# A nanobody interface with a Pseudomonadaceae DUF4279 domain-containing protein

Target sequence: MTSTVLVRLIVDTDSEKDMPATEVAAAVSRDFYHPEILDELIREVFNSALEKRYVAQISGLKKLKPEVGVSIRSDEGIRPSFHLSWETLCLISEAGAELDFDPYVF

Starting nanobody, numbered sequentially and not by an antibody scheme: QVQLQESGGGLVQAGGSLRLSCAVSGITVRNYRVYWYRQAPGKQRELVAIIFLGDYIEYADSAKGRFTISRDNTKNTVYLQMDNLKPEDTAVYYCNAKRRSADYWGQGTQVTVSS

The predicted pose of the binder on its target:
Amino acid sequence: MTSTVLVRLIVDTDSEKDMPATEVAAAVSRDFYHPEILDELIREVFNSALEKRYVAQISGLKKLKPEVGVSIRSDEGIRPSFHLSWETLCLISEAGAELDFDPYVF
Amino acid sequence: QVQLQESGGGLVQAGGSLRLSCAVSGITVRNYRVYWYRQAPGKQRELVAIIFLGDYIEYADSAKGRFTISRDNTKNTVYLQMDNLKPEDTAVYYCNAKRRSADYWGQGTQVTVSS
């Protein structure tokens, strides 16, 4: 099984129109994928943003137009399952984040 | 208006090298996931390489060790360096930029590898 997963928290830190805005605030990956790991990885990227002091609390991310990017490598035509717990959905909502899902196949 | 324009294809002997460019206008390319696909006549389009936001990179097994994807943010351009080319690499190569609901494609550039 060669499935992998990459989760990124992407933010726009634009207070000026001529400044670059988009950056990856946190990223985590695994060399395996099962749907139940997504909750852990998403929580991990939000916790990393707090540890790096991008914000003092999760709700502060709203001002940065946050996006959770989930990229899943799938081989040999296997369709990856996707699942988020209610708690993870609440976390994403508290952050004001969008979810961008990208399963790709080699 | 968003445009992706591939260039750098051509005819090359086996073992040779080519560098493909995907010049992008209308968007800032570093904010997008950028894919290189290829399609040989009579075959399905296949994914060759990806560069993600944050410079994470993935390759197809057939490309590993021979192809290198990169991005020059000052030129708003993504590259595919192809070394040690083989006849089976003959295809039209396409760049594709995706993020959120956006999904932009170039028109492709022909690569032909002669034995």

All structures and outcomes here are computed predictions, and none has been confirmed by experiment.

## CDR3 and the CDR2 face

Predicted affinity following R100G turns out about unchanged. Binder R100 forms salt bridges with target E67 and E98, while glycine keeps only the backbone hydrogen bond to target D100, so those bridges appear to add little. The starting nanobody remains the parent sequence, the best design so far, which only an improvement replaces.

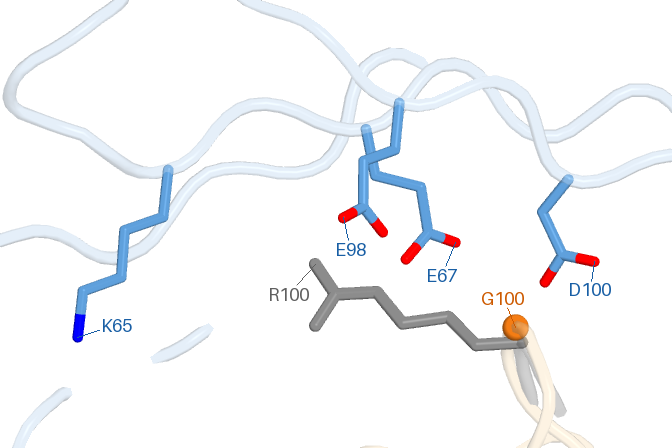
R100G, with the old side chain in gray, the new residue in orange, and target K65, E67, E98 and D100 in blue. Each close-up shows one of several predicted models, with close polar atoms joined by dashes; the text follows the consensus of the predictions, so the two can differ.

Relative to the parent sequence, L53I with E58D makes the nanobody a better predicted binder. Binder I53 still rests against target I10 and adds a backbone hydrogen bond to R8. The shorter D58 keeps the salt bridge to target R73 and the contact with F106, and now hydrogen bonds to Y104. Either change could improve the fit, and both are carried forward.

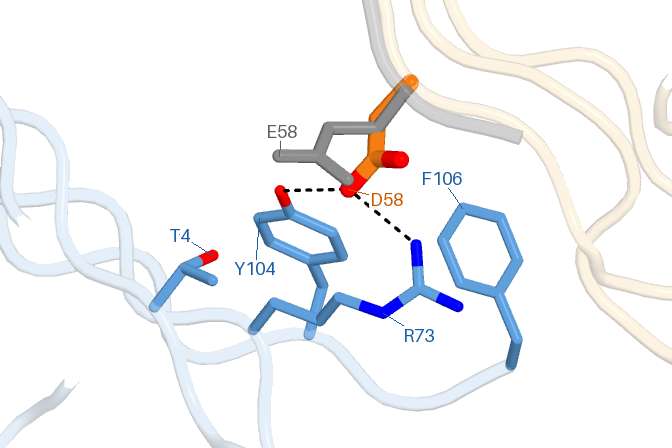
E58D beside target R73, Y104 and F106.

The modelled affinity conferred by I53F trails that of the parent sequence. Phenylalanine retains the contacts with target R8 and I10, but its bulk seems to disturb its neighbours. Binder Y56 trades contact with target R8 and A27 for a hydrogen bond to Y104, and binder D58 no longer lies against that tyrosine.

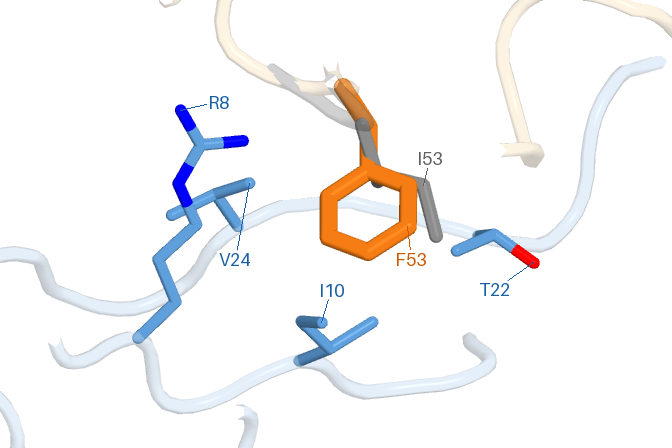
I53F among target R8, I10, T22 and V24.

With G54A and D58Y, predicted affinity falls sharply. In the parent sequence, binder G54 grazes target V24, and binder D58 engages target R73, Y104 and F106. This design cannot be placed reliably on the target, so its contacts are unknown. Losing the salt bridge and crowding position 54 are both plausible causes.

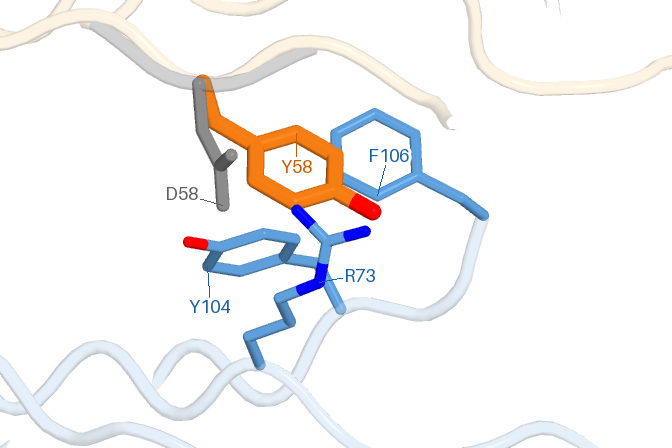
D58Y laid onto the parent sequence's pose, with target R73, Y104 and F106.

Following Y56F and R100G, computed affinity increases over that of the parent sequence. Binder F56 covers target L6, R8 and A27 as the tyrosine does, and binder G100 gives up the salt bridges to target E67 and E98 for a backbone hydrogen bond to D100. Since R100G alone is neutral in the starting nanobody, the likelier source of the gain is removing a hydroxyl beside a partly nonpolar patch. Both mutations join the parent sequence.

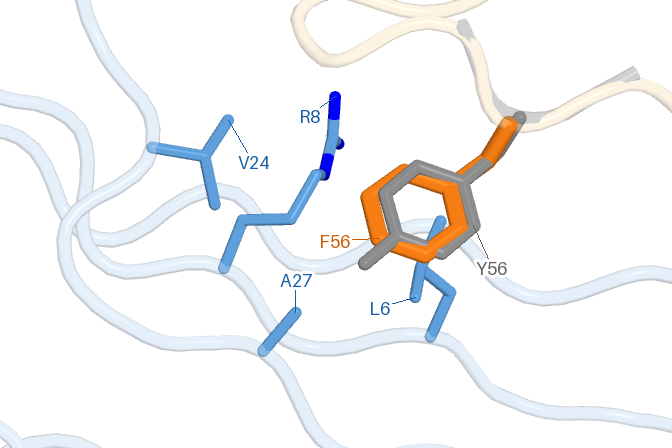
Y56F against target L6, R8, V24 and A27.

Predicted affinity following I53F and G54Y turns out much lower. Binder F53 still meets target I10, and the new tyrosine leans on target V24. However, binder F52 loses target R8 and S71, and binder I50 loses target F106, which suggests that the added rings displace the rest of CDR2.

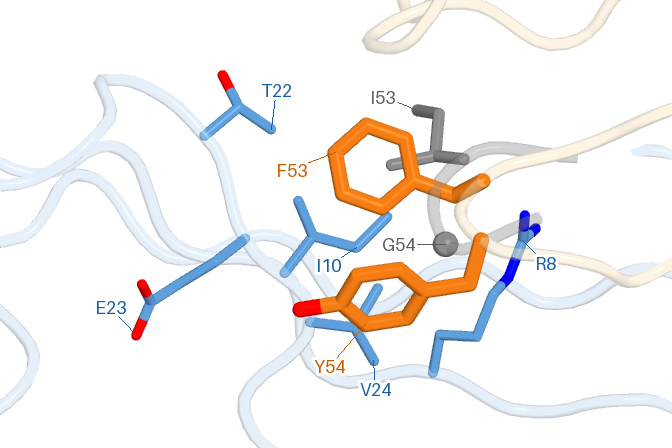
I53F and G54Y near target R8, I10, T22 and V24.

## CDR1 and the CDR2 turn

Relative to the parent sequence, R33D makes the nanobody a better predicted binder. Binder R33 forms salt bridges with target D100 and D102 but sits near the positive R8. Aspartate reverses this arrangement, pairing with target R8 while lying near the negative D102. Complementing R8 apparently matters more at this spot, and R33D is carried forward.

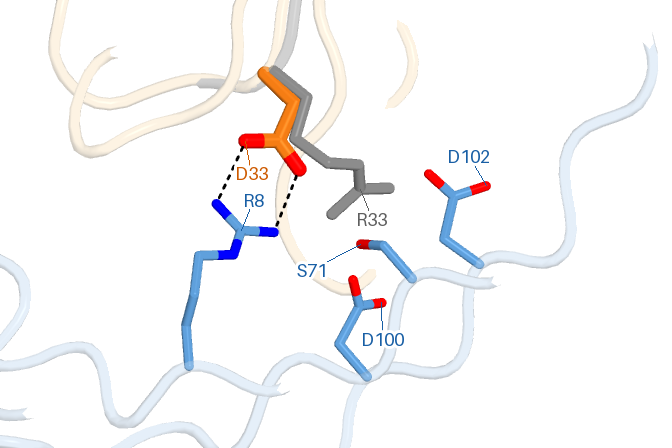
R33D among target R8, S71, D100 and D102.

The expected affinity conferred by I53A with R99K trails far behind that of the parent sequence. Alanine keeps the backbone hydrogen bond to target R8 but no longer reaches I10. Lysine still touches target T22 but lacks arginine's hydrogen bond to it and its salt bridges to D12 and E67. Binder R30 and N31 also lose their hydrogen bonds to target T22, so the cost may be spread over several sites.

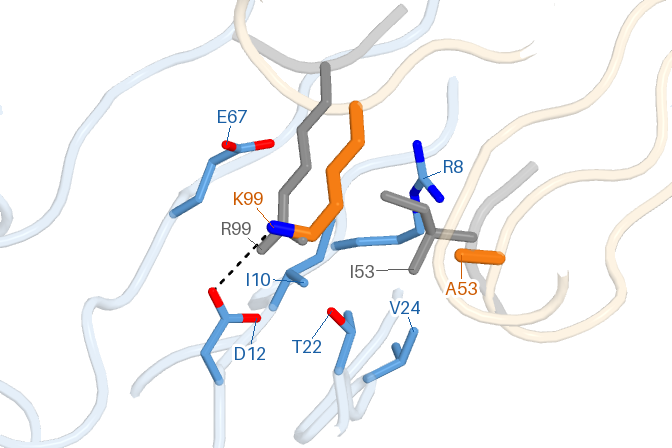
R99K and I53A with target R8, I10, D12, T22 and E67.

With Y35E and G54L, modelled affinity falls steeply. Glutamate replaces a hydrogen bond to target D102 with a nearby negative charge, although binder K98 gains a salt bridge to that residue. Leucine presses on target V24, while binder I53 loses its hold on target R8 and I10. Charge repulsion, a shifted CDR2 turn or both could be responsible.

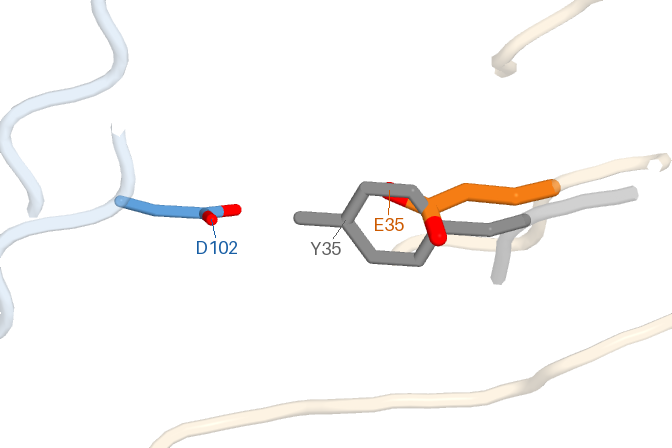
Y35E beside target D102.

Following G54S and Y59Q, predicted affinity decreases greatly from that of the parent sequence. Serine makes fuller contact with target V24, and glutamine lacks the backbone hydrogen bond from binder Y59 to target R73. Binder F52, I53 and F56 all lose contacts with target R8. Even a small side chain at position 54 may unsettle the turn, though its effect cannot be separated from that of Y59Q.

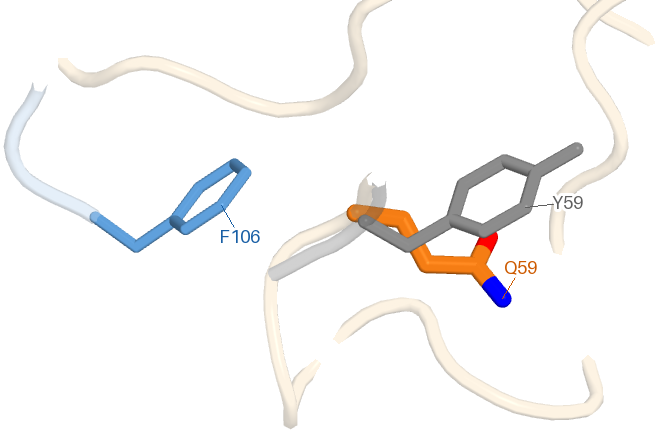
Y59Q near target F106.

## Around target Y104 and T22

Computed affinity following F52Y and R99K turns out lower. Tyrosine keeps the ring's contacts with target L6, R8, S71 and Y104 and adds a hydrogen bond to Y104, while binder D58 stops resting against that residue. Lysine pairs with target D12 but loses the bridge to E67 and the hydrogen bond to T22. The added bond apparently does not cover these losses.

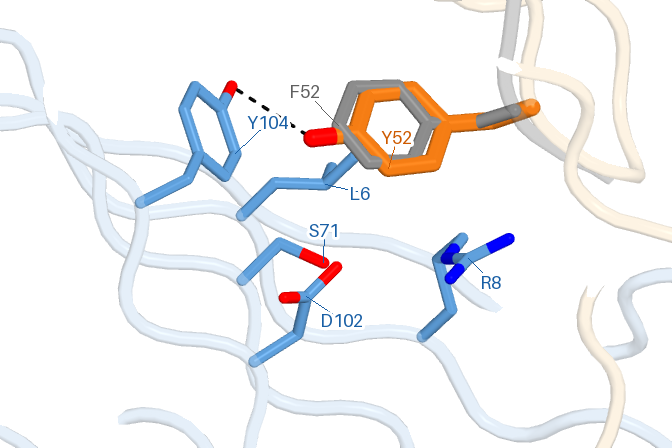
F52Y among target L6, R8, S71 and Y104.

Relative to the parent sequence, F52Y with R99Q makes the nanobody a far poorer predicted binder. Binder Y52 makes the same contacts as in the previous design, but glutamine finds no lasting partner, and binder I53 slips off target I10. The two designs differ only at position 99, so the larger drop points to the value of a positive charge near target D12 and E67.

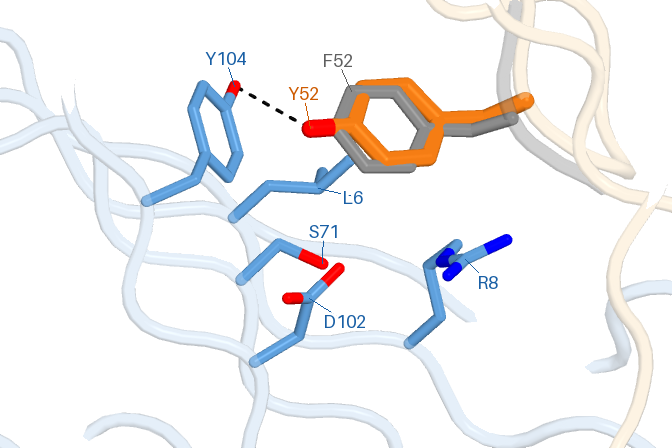
F52Y with target L6, R8, S71, D102 and Y104.

The predicted affinity conferred by R30A roughly equals that of the parent sequence. Alanine loses arginine's hydrogen bond to the backbone of target T22. Meanwhile, binder N31 gains one to the backbone of target P20 and binder I53 meets target T22, which may compensate. The parent sequence keeps R30.

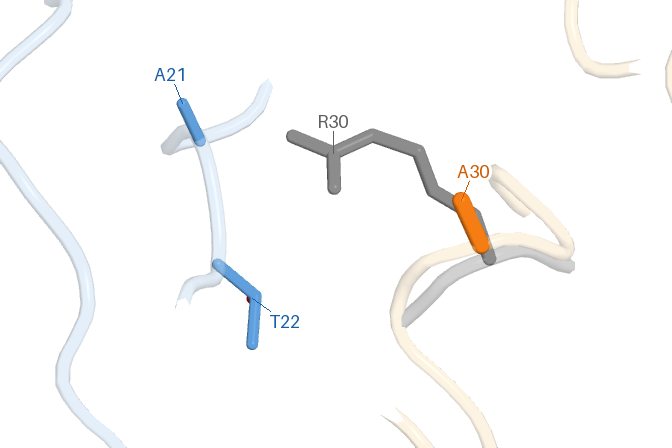
R30A beside target A21 and T22.

With I53V and G100Y, expected affinity falls. Valine preserves the backbone hydrogen bond to target R8 but loses contact with I10. Tyrosine touches and hydrogen bonds to target E67, while binder R99 loses its salt bridge to target D12 and its hydrogen bond to T22. Both the smaller side chain at 53 and the disturbance of R99 may contribute.

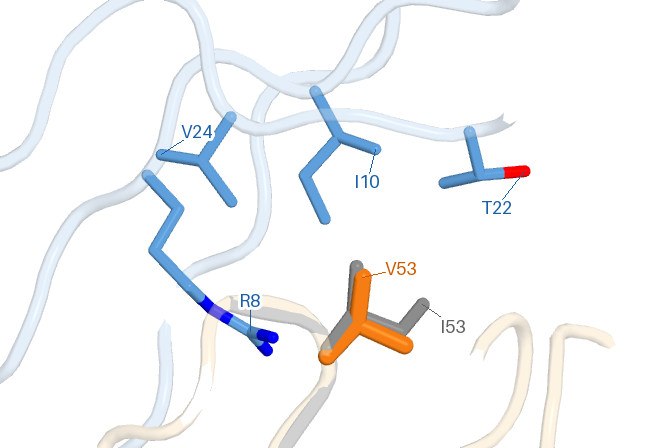
I53V near target R8, I10, T22 and V24.

Following Y35D and I50R, modelled affinity is maintained at about the level of the parent sequence. Binder position 35 loses its hydrogen bond to target D102, and the new R50 forms a salt bridge there instead. The arginine keeps isoleucine's contact with target Y104 but not with F106. Gains and losses seem to cancel, and neither mutation is kept.

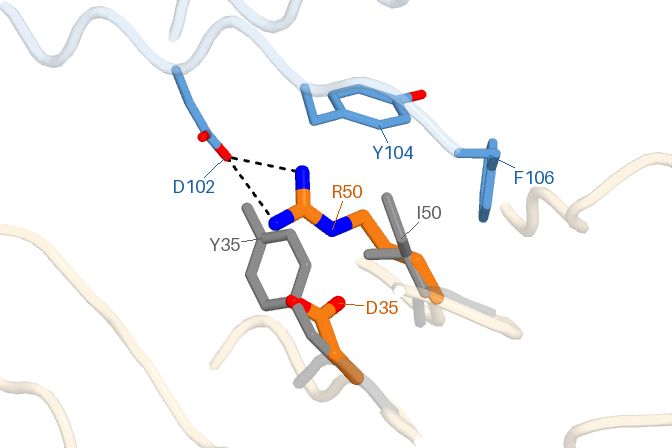
I50R and Y35D facing target D102, Y104 and F106.

## Around target L6 and R8

Predicted affinity following F52D and D58V turns out far lower. Aspartate gains a salt bridge to target R8 but gives up the ring's contacts with L6, S71 and Y104. Valine merely touches target R73, with no salt bridge to it or hydrogen bond to Y104. A new charge pair appears to be a poor exchange for so much of the CDR2 interface.

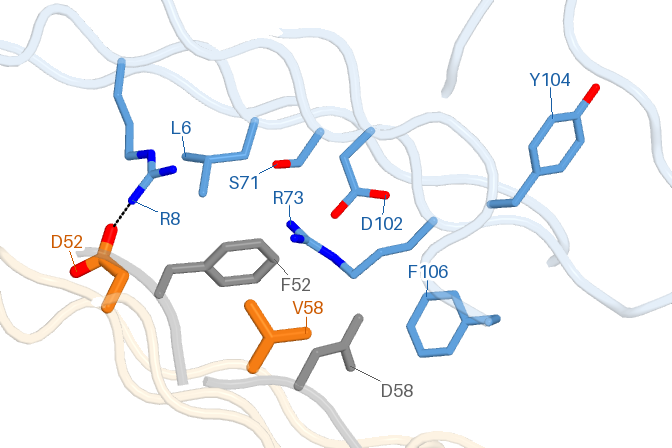
F52D and D58V with target L6, R8, S71, R73 and Y104.

Relative to the parent sequence, N31L with F56L makes the nanobody a much poorer predicted binder. Binder L31 touches target P20 and T22 but cannot make asparagine's hydrogen bond to T22. Binder L56 reaches only target L6, whereas phenylalanine also spans R8 and A27. Either loss could explain the drop.

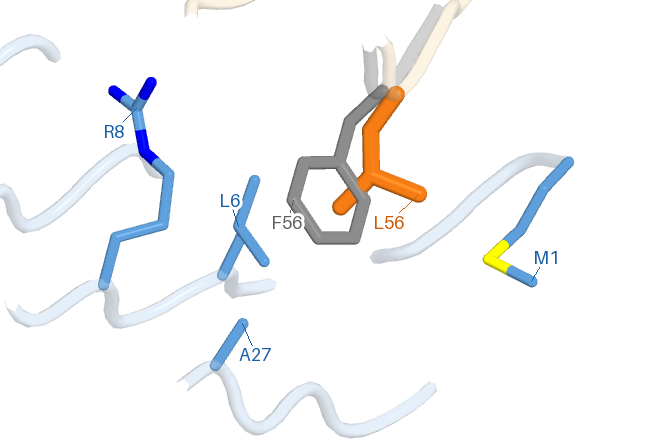
F56L near target L6, R8 and A27.

The computed affinity conferred by F52V with Y59K trails that of the parent sequence. Lysine preserves the backbone hydrogen bond to target R73, but of the ring's partners valine retains only target R8. Binder F56 also loses target R8 and A27. The contacts point toward the missing ring at 52, although that mutation is not tested alone.

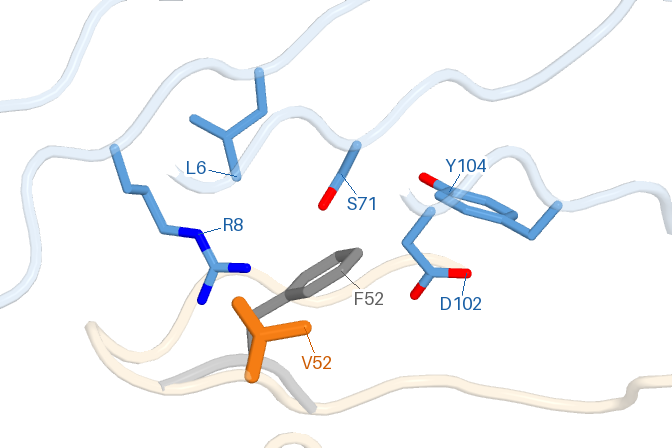
F52V among target L6, R8, S71 and Y104.

With F52I and R99S, predicted affinity falls a long way. Isoleucine, like valine, touches only target R8. Serine keeps none of arginine's links to target D12, E67 and T22, and binder I53 moves from target I10 to T22. Weakening two regions at once probably accounts for the size of the loss.

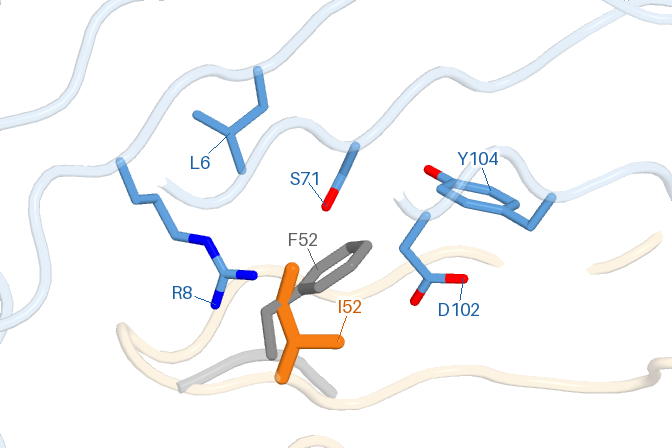
F52I beside target L6, R8, S71 and Y104.

## The whole interface

The best design carries R33D, L53I, Y56F, E58D and R100G. It is predicted to bind far better than the starting nanobody, and its interface is modelled with confidence.

Final sequence: QVQLQESGGGLVQAGGSLRLSCAVSGITVRNYDVYWYRQAPGKQRELVAIIFIGDFIDYADSAKGRFTISRDNTKNTVYLQMDNLKPEDTAVYYCNAKRGSADYWGQGTQVTVSS

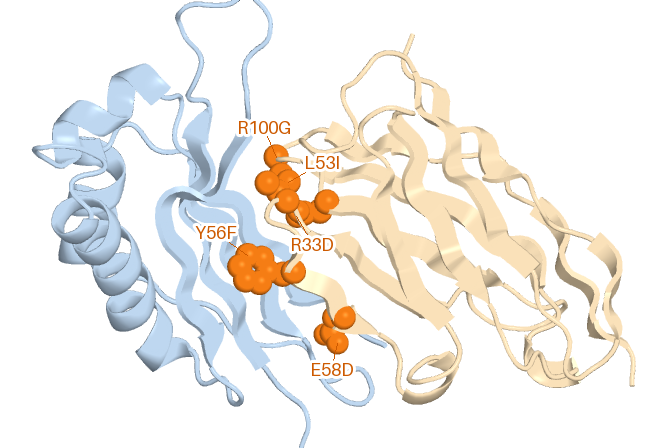
The final complex, with the target in pale blue, the binder in pale orange and the side chains that differ from the start as orange spheres.

The predictions favor a nonpolar CDR2 surface laid across the target's strands. Binder F52 and F56 cover the area around target L6 and R8, binder I53 reaches target I10, and binder L47 and I50 meet target Y104 and F106. Around this core they favor matched charges: aspartate at binder 33 for target R8, aspartate at 58 for target R73, and arginine at 99 for target D12 and E67. The binder's arginines at 30 and 100 appear dispensable, and target D102 seems about equally well served by binder Y35 or by R50 combined with D35.

The predictions disfavor replacing the rings at binder 52 and 56 with smaller side chains, shrinking or enlarging I53, removing the acid at 58, and substituting R99. Every design with a side chain at binder 54 also fares much worse, so glycine is the safer choice there. Apart from I53F, these warnings come from paired mutations, which makes the share of any one position less certain.